# Shaping a minibinder against a winged helix-turn-helix regulator

The target is a winged helix-turn-helix transcriptional regulator from Chloroflexota, possibly a single domain of it: MRIDIMGFMMIDAQTLQFAKAIADDTRQQIMTHLCCVWLSVSEIVEKLDGRVNQPTVSHHLKKLEEVDLVQVRQEGRSRLYTLNQERVTVCCGRLLVQFAPDYVSNVVPLSQIAPVK

The starting design is a 94-residue minibinder: YDSDDVIEVVFAIASFLLWLMKFLIKKASNFINDEVTSQLKRLKKKMWDLVKRFKEELRKDDDKLRAARKFFKEFVKLFIEFLKILREARKRAS

Structure prediction before any mutation:
């Protein structure tokens, strides 16, 4: 198995953008709570036990929305968010193709590992 | 991108994959038993220990890209093993 130095030096901008978006501990916690449910910003703040205030949660959701890692739905006056599970799968696949191409054939969609609810 | 950007991306990818493993164990909880759960958690711990070792090697620092390549090779190998275990567990449950 070989991971080429040229592969590291040729990271495309989209891959870097996704990597930076997912590398934040707070954004990872938000994504975990958005698994298979639709939540408003205030509901996400409650799930985080007040550790992160509402403006900060809203900022992180905007970052996730910019890379399509969350889906947004308007219900009345509330915006609801949920995890974009297909986008997570695509992002995982892109990272493996870029950095470990020898293992690409071992990638499966998240729906094949964990059932969609 | 310079070597520091590459190191930042490697850490970001490692952080993402560790989060994904935690997420997948949670989603898989209804079709994996305690033995499989322990196996997956041991793999995750091994991968976390690799991250710690990588951080130590970066402090020595003369060849950061070589350290990153070595780390990432081992890290992804363990992640693929994790996915294979989950896939087999799901097949047995279906």
């Amino acid at each position: 198995m070989r991971i080429d130095i040229m592969g590291f030096m040729m990271i495309d901008a989209q891959t870097l953008q996704f990597a930076k978006a997912i590398a934040d501990d707070t954004r990872q916690q938000i994504m975990t709570h958005l698994c298979c449910v639709w939540l408003s910003v205030s509901e996400i703040v409650e799930k985080l036990d007040g550790r992160v205030n509402q403006p900060t949660v809203s900022h992180h959701l905007k970052k996730l929305e910019e890379v399509d890692l969350v889906q947004v739905r308007q219900e009345g006056r509330s915006r609801l968010y949920t995890l974009n599970q297909e986008r997570v799968t695509v992002c995982c696949g892109r990272l493996l193709v870029q950095f470990a191409p020898d293992y690409v054939s071992n990638v499966v969609p998240l729906s094949q590992i964990a059932p969609v609810k | 991108y310079d070597s520091d950007d590459v190191i930042e991306v490697v850490f970001a990818i490692a952080s993402f994959l560790l989060w994904l493993m935690k997420f997948l164990i949670k989603k898989a909880s209804n079709f994996i038993n305690d033995e499989v759960t322990s196996q997956l958690k041991r793999l995750k711990k091994k991968m976390w220990d690799l991250v710690k070792r990588f951080k130590e090697e970066l402090r020595k620092d003369d060849d950061k890209l070589r350290a990153a390549r070595k780390f990432f090779k081992e890290f992804v190998k363990l992640f693929i093993e994790f996915l294979k275990i989950l896939r087999e567990a799901r097949k047995r449950a279906s």

The site takes in the target's N-terminal segment, the helices spanning roughly L16 to C35 and V88 to F99, and the C-terminal stretch out to A114. All structures and binding effects described here come from prediction rather than measurement.

Each step applies a few changes to the binder and compares the result with the reference, the best design so far. The first reference is the starting design, which has no reliably predicted placement on the target.

## The binder's first and third helices

Step 1. Would F16Q, F72Y and L86R together be expected to raise or lower binding to the target?

Prediction: Lower it, most likely. Binder position 16 lies in helix 1, and positions 72 and 86 in helix 3. All three changes make a hydrophobic side chain more polar, which may remove useful packing surface. Neither design can be placed with confidence, however, so contacts cannot explain the result. The starting design remains the reference.

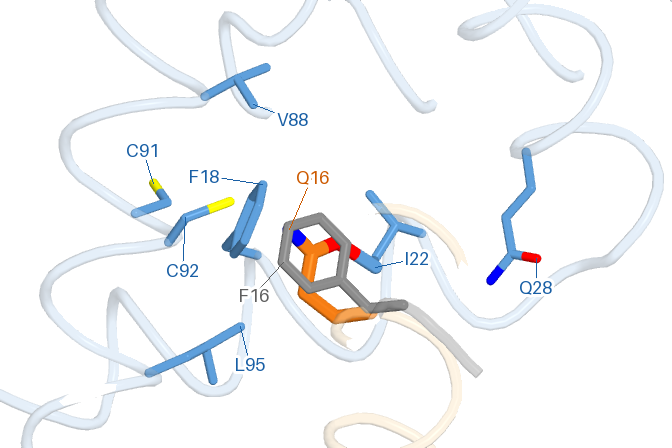
Binder change F16Q near target F18, I22, V88 and L95, with the old side chain gray, the new one orange and target residues blue. Dashes in these pictures mark polar contacts in a single prediction; the text follows the consensus of the predictions, so the two can differ.

Step 2. A colleague thinks the variant with L17F and L20Y binds more poorly than the reference. Is that so?

Prediction: No, it is expected to bind far more strongly, and a defined complex emerges. From helix 1, F17 rests against target C92, L95 and L96. Y20 lies on target V88, C92 and L110 and hydrogen-bonds to the backbone of V108. The broad rings plausibly cover this hydrophobic patch better than leucines can, though their separate contributions are unknown. Both changes enter the reference.

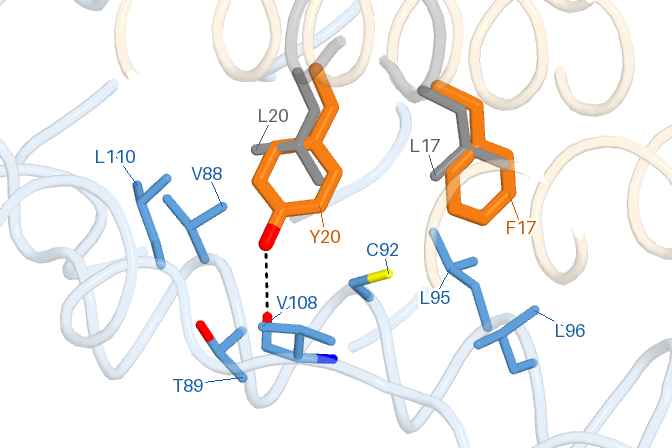
Binder changes L20Y and L17F with target V88, C92, L95, L96, V108 and L110.

Step 3. Would V6K and K84E likely compromise the binder's hold on the target?

Prediction: Yes, they probably weaken it. In helix 1, V6 packs against target I5, whereas K6 only grazes target F8. In helix 3, K84 is marginally in touch with target N106, while E84 rests on Y103 and hydrogen-bonds to it. The binder shifts, and its I80 leaves target L96. A charge placed among nonpolar residues may cost more than the new bond returns. The reference stands.

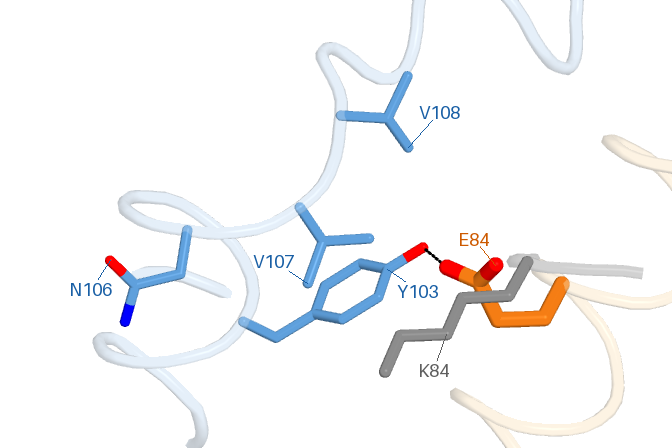
Binder change K84E with target Y103, N106, V107 and V108.

Step 4. Relative to the reference, should Y1F, Y20F and R90K raise or lower binding?

Prediction: They should lower it. F20 keeps the tyrosine's packing but has no hydroxyl to bond with the backbone of target V108. In helix 3, K90 gives up the arginine's hydrogen bond to the backbone of target Q112. Binder residue 1, in a loop, moves from target I3 to M9, and as the binder shifts, its F79 and I80 lose target C92 and L96. Either the lost bonds or the lost packing could be responsible. Nothing is kept.

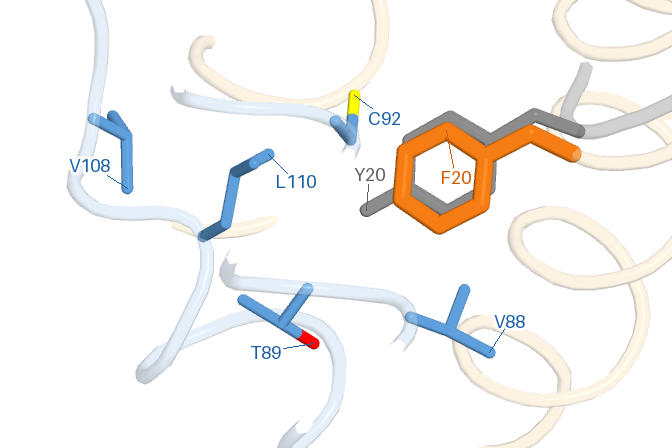
Binder change Y20F with target V88, C92, V108 and L110.

Step 5. Is my colleague justified in expecting poorer binding from A12N, R69M and R90H?

Prediction: No, modelled binding is stronger. In helix 1, N12 settles against target A19 and A23, which alanine scarcely reaches. In helix 3, R69 lies on target M6 and F8, while M69 lies on D4, I5 and F8; a flexible, uncharged chain may suit this largely nonpolar segment. H90 trades the backbone bond to target Q112 for packing against V108 and Q112. Binder V6 and V9 also gain target F8. All three changes join the reference, sharing the credit.

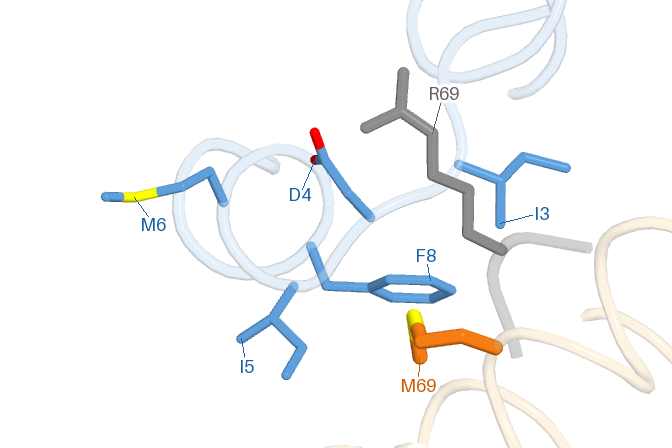
Binder change R69M with target I3, D4, I5, M6 and F8.

## Helix 3 and the target's termini

Step 6. Are K77P, R87N and A93S likely to loosen the binder's hold?

Prediction: Yes, severely, and the complex is no longer well defined. In the reference, K77 touches target M1, R87 lies along target S105, N106 and V108 with a hydrogen bond to the S105 backbone, and A93 has no consistent partner. Asparagine may be too short to replace the arginine, and proline, lacking a backbone NH, may disrupt helix 3. The changes are dropped.

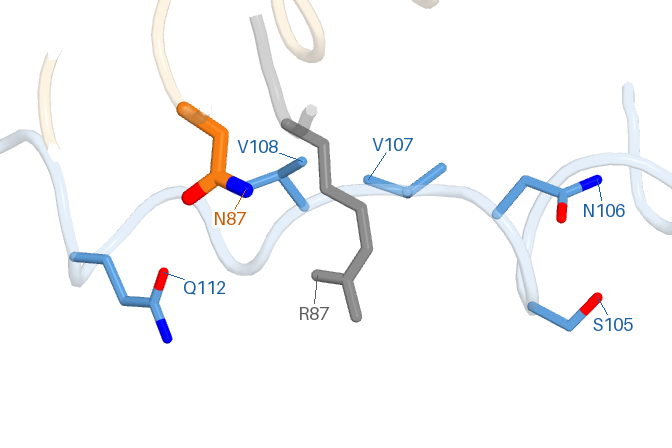
Binder change R87N with target S105, N106, V108 and Q112.

Step 7. Which way would A68I and K77P be expected to move binding?

Prediction: Sharply down, again with no reliable placement. Binder A68, in helix 3, makes no lasting target contact in the reference. This variant keeps R87 and still fares badly, which adds to the suspicion of the proline, although the bulkier isoleucine could also contribute. The reference is unchanged.

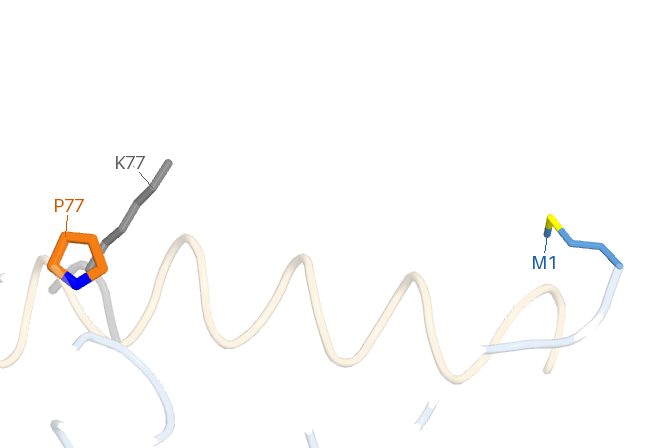
Binder change K77P with target M1.

Step 8. My colleague suspects that L65F and F72I give a poorer binder. Would you agree?

Prediction: Yes, binding is computed to be weaker. Binder position 65 touches target I5 with either side chain. F72 spans target I3, F8 and F99, but I72 reaches only F99, suggesting that the ring's breadth matters. The binder also shifts, and its W19, F23 and K27 lose target V88, L110 and A114, respectively. Neither change is retained.

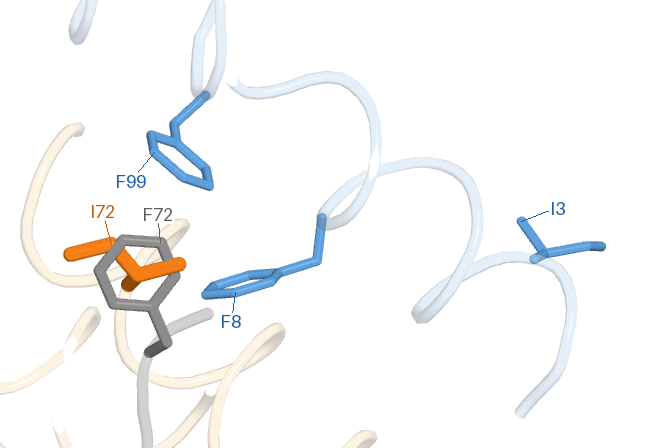
Binder change F72I with target I3, F8 and F99.

## Along helix 1

Step 9. Would V10M, A28Y and K77P compromise the hold on the target?

Prediction: Yes, probably to a large degree. Binder Y28 packs against target I113 where alanine only brushes it, but M10 has less contact with target F8 than valine does, and P77 loses target M1. Binder E8 gains a salt bridge to target K20, while binder F16 loses target V88 and W19 loses its bond to target T32. Gains at the margins apparently cannot offset disturbance in the middle. The reference stays.

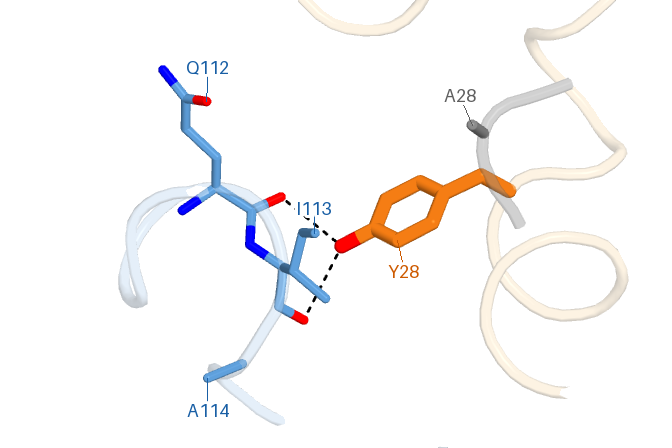
Binder change A28Y with target Q112, I113 and A114.

Step 10. Should N12G, L24W and K77D raise or lower binding?

Prediction: Lower it, and by a lot. Binder W24 adds target I113 to the leucine's contact with L110. G12, however, only skims target A19, I22 and A23, and D77 has no stable contact with target M1. Glycine and aspartate are both poor in mid-helix, so the binder's own structure may suffer along with its packing. All three are set aside.

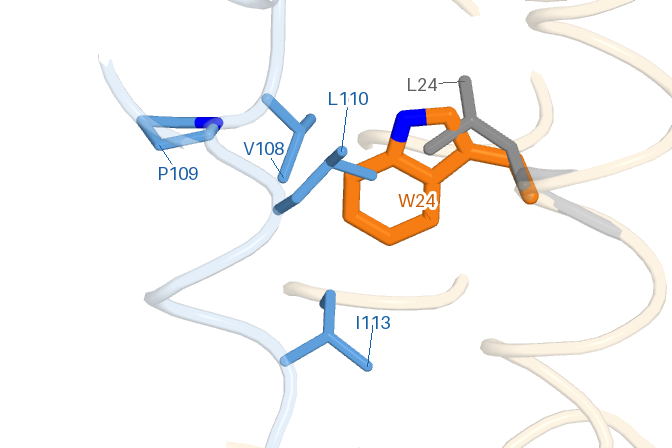
Binder change L24W with target V108, L110 and I113.

## Aromatic positions and their neighbours

Step 11. Is it true, as a colleague suggests, that F72H and F79M weaken binding?

Prediction: Yes, the expected loss is large, and the binder's position becomes uncertain. In the reference, F72 contacts target I3, F8 and F99, and F79 contacts target C92 and L96. Histidine is more polar and methionine lacks a flat ring, so helix 3 may lose its fit at both patches. The reference keeps its phenylalanines.

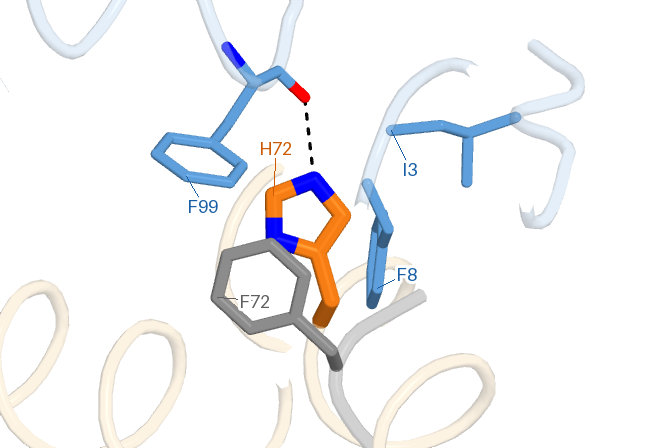
Binder change F72H with target I3, F8 and F99.

Step 12. Would V6W, W19T and K73V put the binder's hold at risk?

Prediction: Yes, it probably weakens greatly, leaving no dependable model of the complex. Binder W19 packs against target Q28, M31 and V88 and hydrogen-bonds to T32 and the Q28 backbone, a reach threonine cannot match. That is a plausible cause, but the other changes also alter contacts: binder V6 lies on target F8, and K73 on target I3. None is adopted.

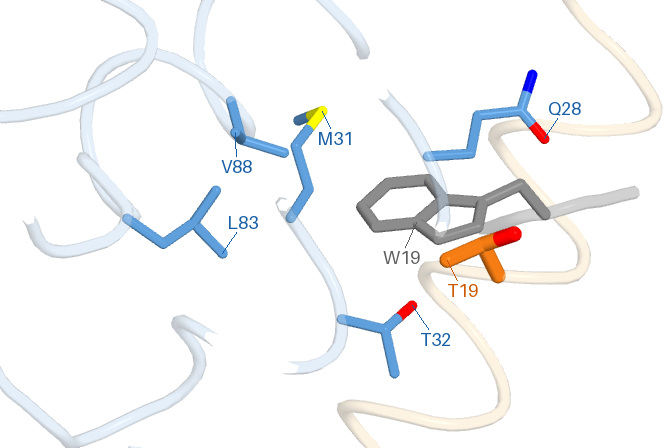
Binder change W19T with target Q28, M31, T32 and V88.

Step 13. Would F23M, V76I and L83Y be expected to strengthen or weaken binding?

Prediction: Weaken it, most likely. Binder F23 bridges target C35, L83 and L110, whereas M23 touches T32 and C35. I76 keeps target M1 but loses I3. Binder Y83 makes much closer contact with target N106 to V108 than leucine does, including backbone hydrogen bonds, while binder R87 loses its bond to target S105. The extra bonds may not repay the lost packing. The reference holds.

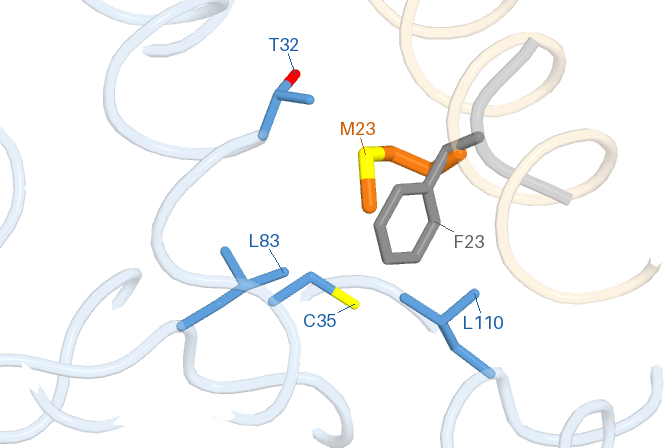
Binder change F23M with target T32, C35, L83 and L110.

Step 14. A colleague expects poorer binding with M69V and F72Y. What is your opinion?

Prediction: The modelling agrees, and the drop is large. The shorter V69 keeps target D4 but loses I5 and F8. Y72 retains target I3 and F8 but loses F99, perhaps because its hydroxyl fits poorly in this nonpolar cluster. Binder V9 also leaves target F8. Both changes are discarded.

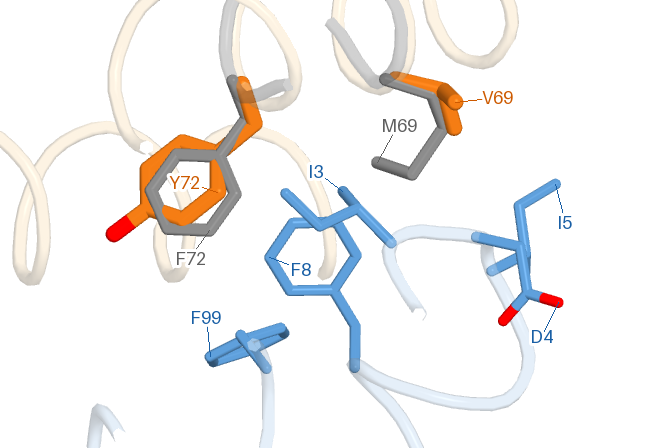
Binder changes M69V and F72Y with target I3, D4, I5, F8 and F99.

Step 15. Are Y20L, F23Y and K73H likely to compromise the hold?

Prediction: Yes, heavily, and no confident placement remains. Y20L removes the ring lying on target V88 and C92, undoing half of step 2. F23Y brings a hydroxyl toward target C35, L83 and L110, and K73H replaces the chain touching target I3. The result fits a preference for a ring at binder position 20 without isolating it. The reference is retained.

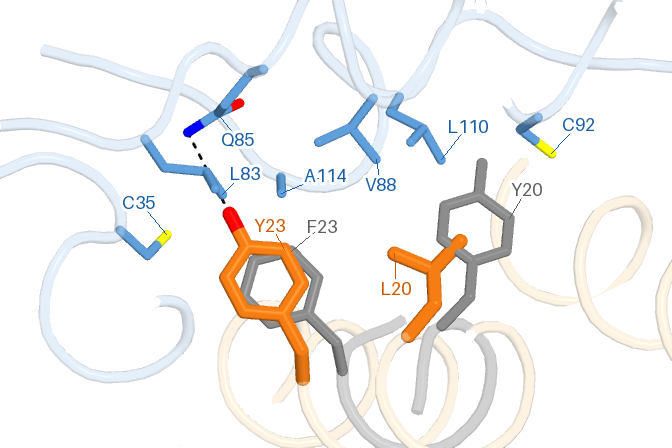
Binder changes F23Y and Y20L with target C35, L83, V88, C92 and L110.

## The edges of the interface

Step 16. Relative to the reference, would V76W and K77A raise or lower binding?

Prediction: Lower it greatly, in all likelihood. Binder V76 contacts target M1 and I3. W76 instead lies against target L96, F99, A100 and Y103, with a hydrogen bond to the F99 backbone. A77 leaves target M1 and just reaches Y103, while binder M69 and K73 lose target I5 and I3. The new contacts seem to come at the expense of the target's N-terminal segment. Neither change goes forward.

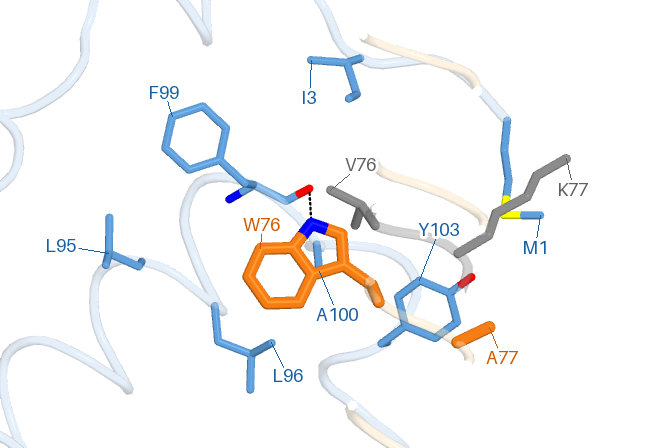
Binder changes V76W and K77A with target M1, I3, L96, F99, A100 and Y103.

Step 17. Does the variant with K27L, V76I and H90Y bind more poorly, as my colleague believes?

Prediction: No, it is expected to bind more strongly. In helix 1, L27 keeps the lysine's contacts with target C35 and A114 and adds I113, a nonpolar setting that should suit leucine. Y90 still packs against target V108 and Q112 and adds a hydrogen bond to the Q112 backbone. I76 touches target M1 but not I3, as in step 13, so its own value is unclear. All three changes are carried forward.

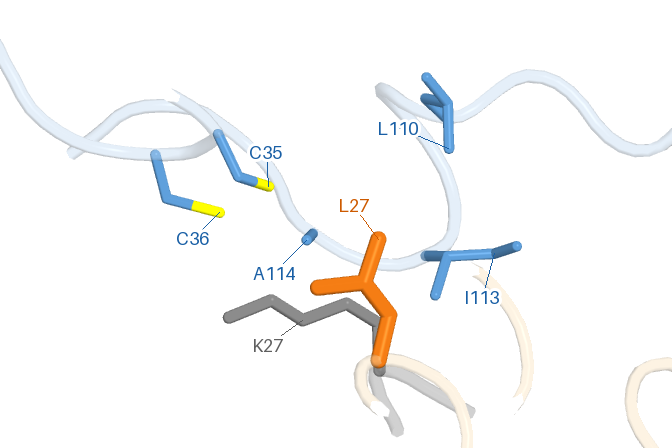
Binder change K27L with target C35, L110, I113 and A114.

## The whole interface

The best design is that of step 17: YDSDDVIEVVFNIASFFLWYMKFLIKLASNFINDEVTSQLKRLKKKMWDLVKRFKEELRKDDDKLRAAMKFFKEFIKLFIEFLKILREAYKRAS

It differs from the start by A12N, L17F, L20Y, K27L, R69M, V76I and R90Y. It is predicted to bind far better, through a confidently modelled interface.

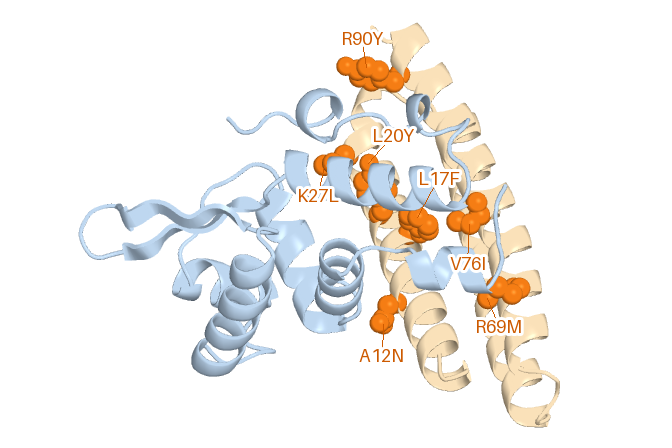
The whole final complex, with the target pale blue, the binder pale orange and side chains that differ from the start as orange spheres.

The predictions favor a broad hydrophobic face built from helices 1 and 3, though changes made in groups leave each position's role an inference. On helix 1, they favor aromatic rings at binder positions 16, 17 and 20, covering target V88, C92 and L95. Beside these, binder W19 combines packing with hydrogen bonds to target Q28 and T32, while binder F23 and L27 supply nonpolar surface around target C35, L110 and I113.

On helix 3, they favor methionine at 69 and phenylalanine at 72 for the cluster of target I3, I5, F8 and F99, and phenylalanine at 79 for target C92 and L96. A modest branched side chain at 76 and lysine at 77 meet target M1. Farther along, binder R87 and Y90 offer the reach to hydrogen-bond with the target's backbone at S105 and Q112.

The predictions disfavor shrinking these aromatic side chains or making the phenylalanines more polar, putting proline or glycine inside the contact helices, and adding bulk that gains new contacts while displacing established ones.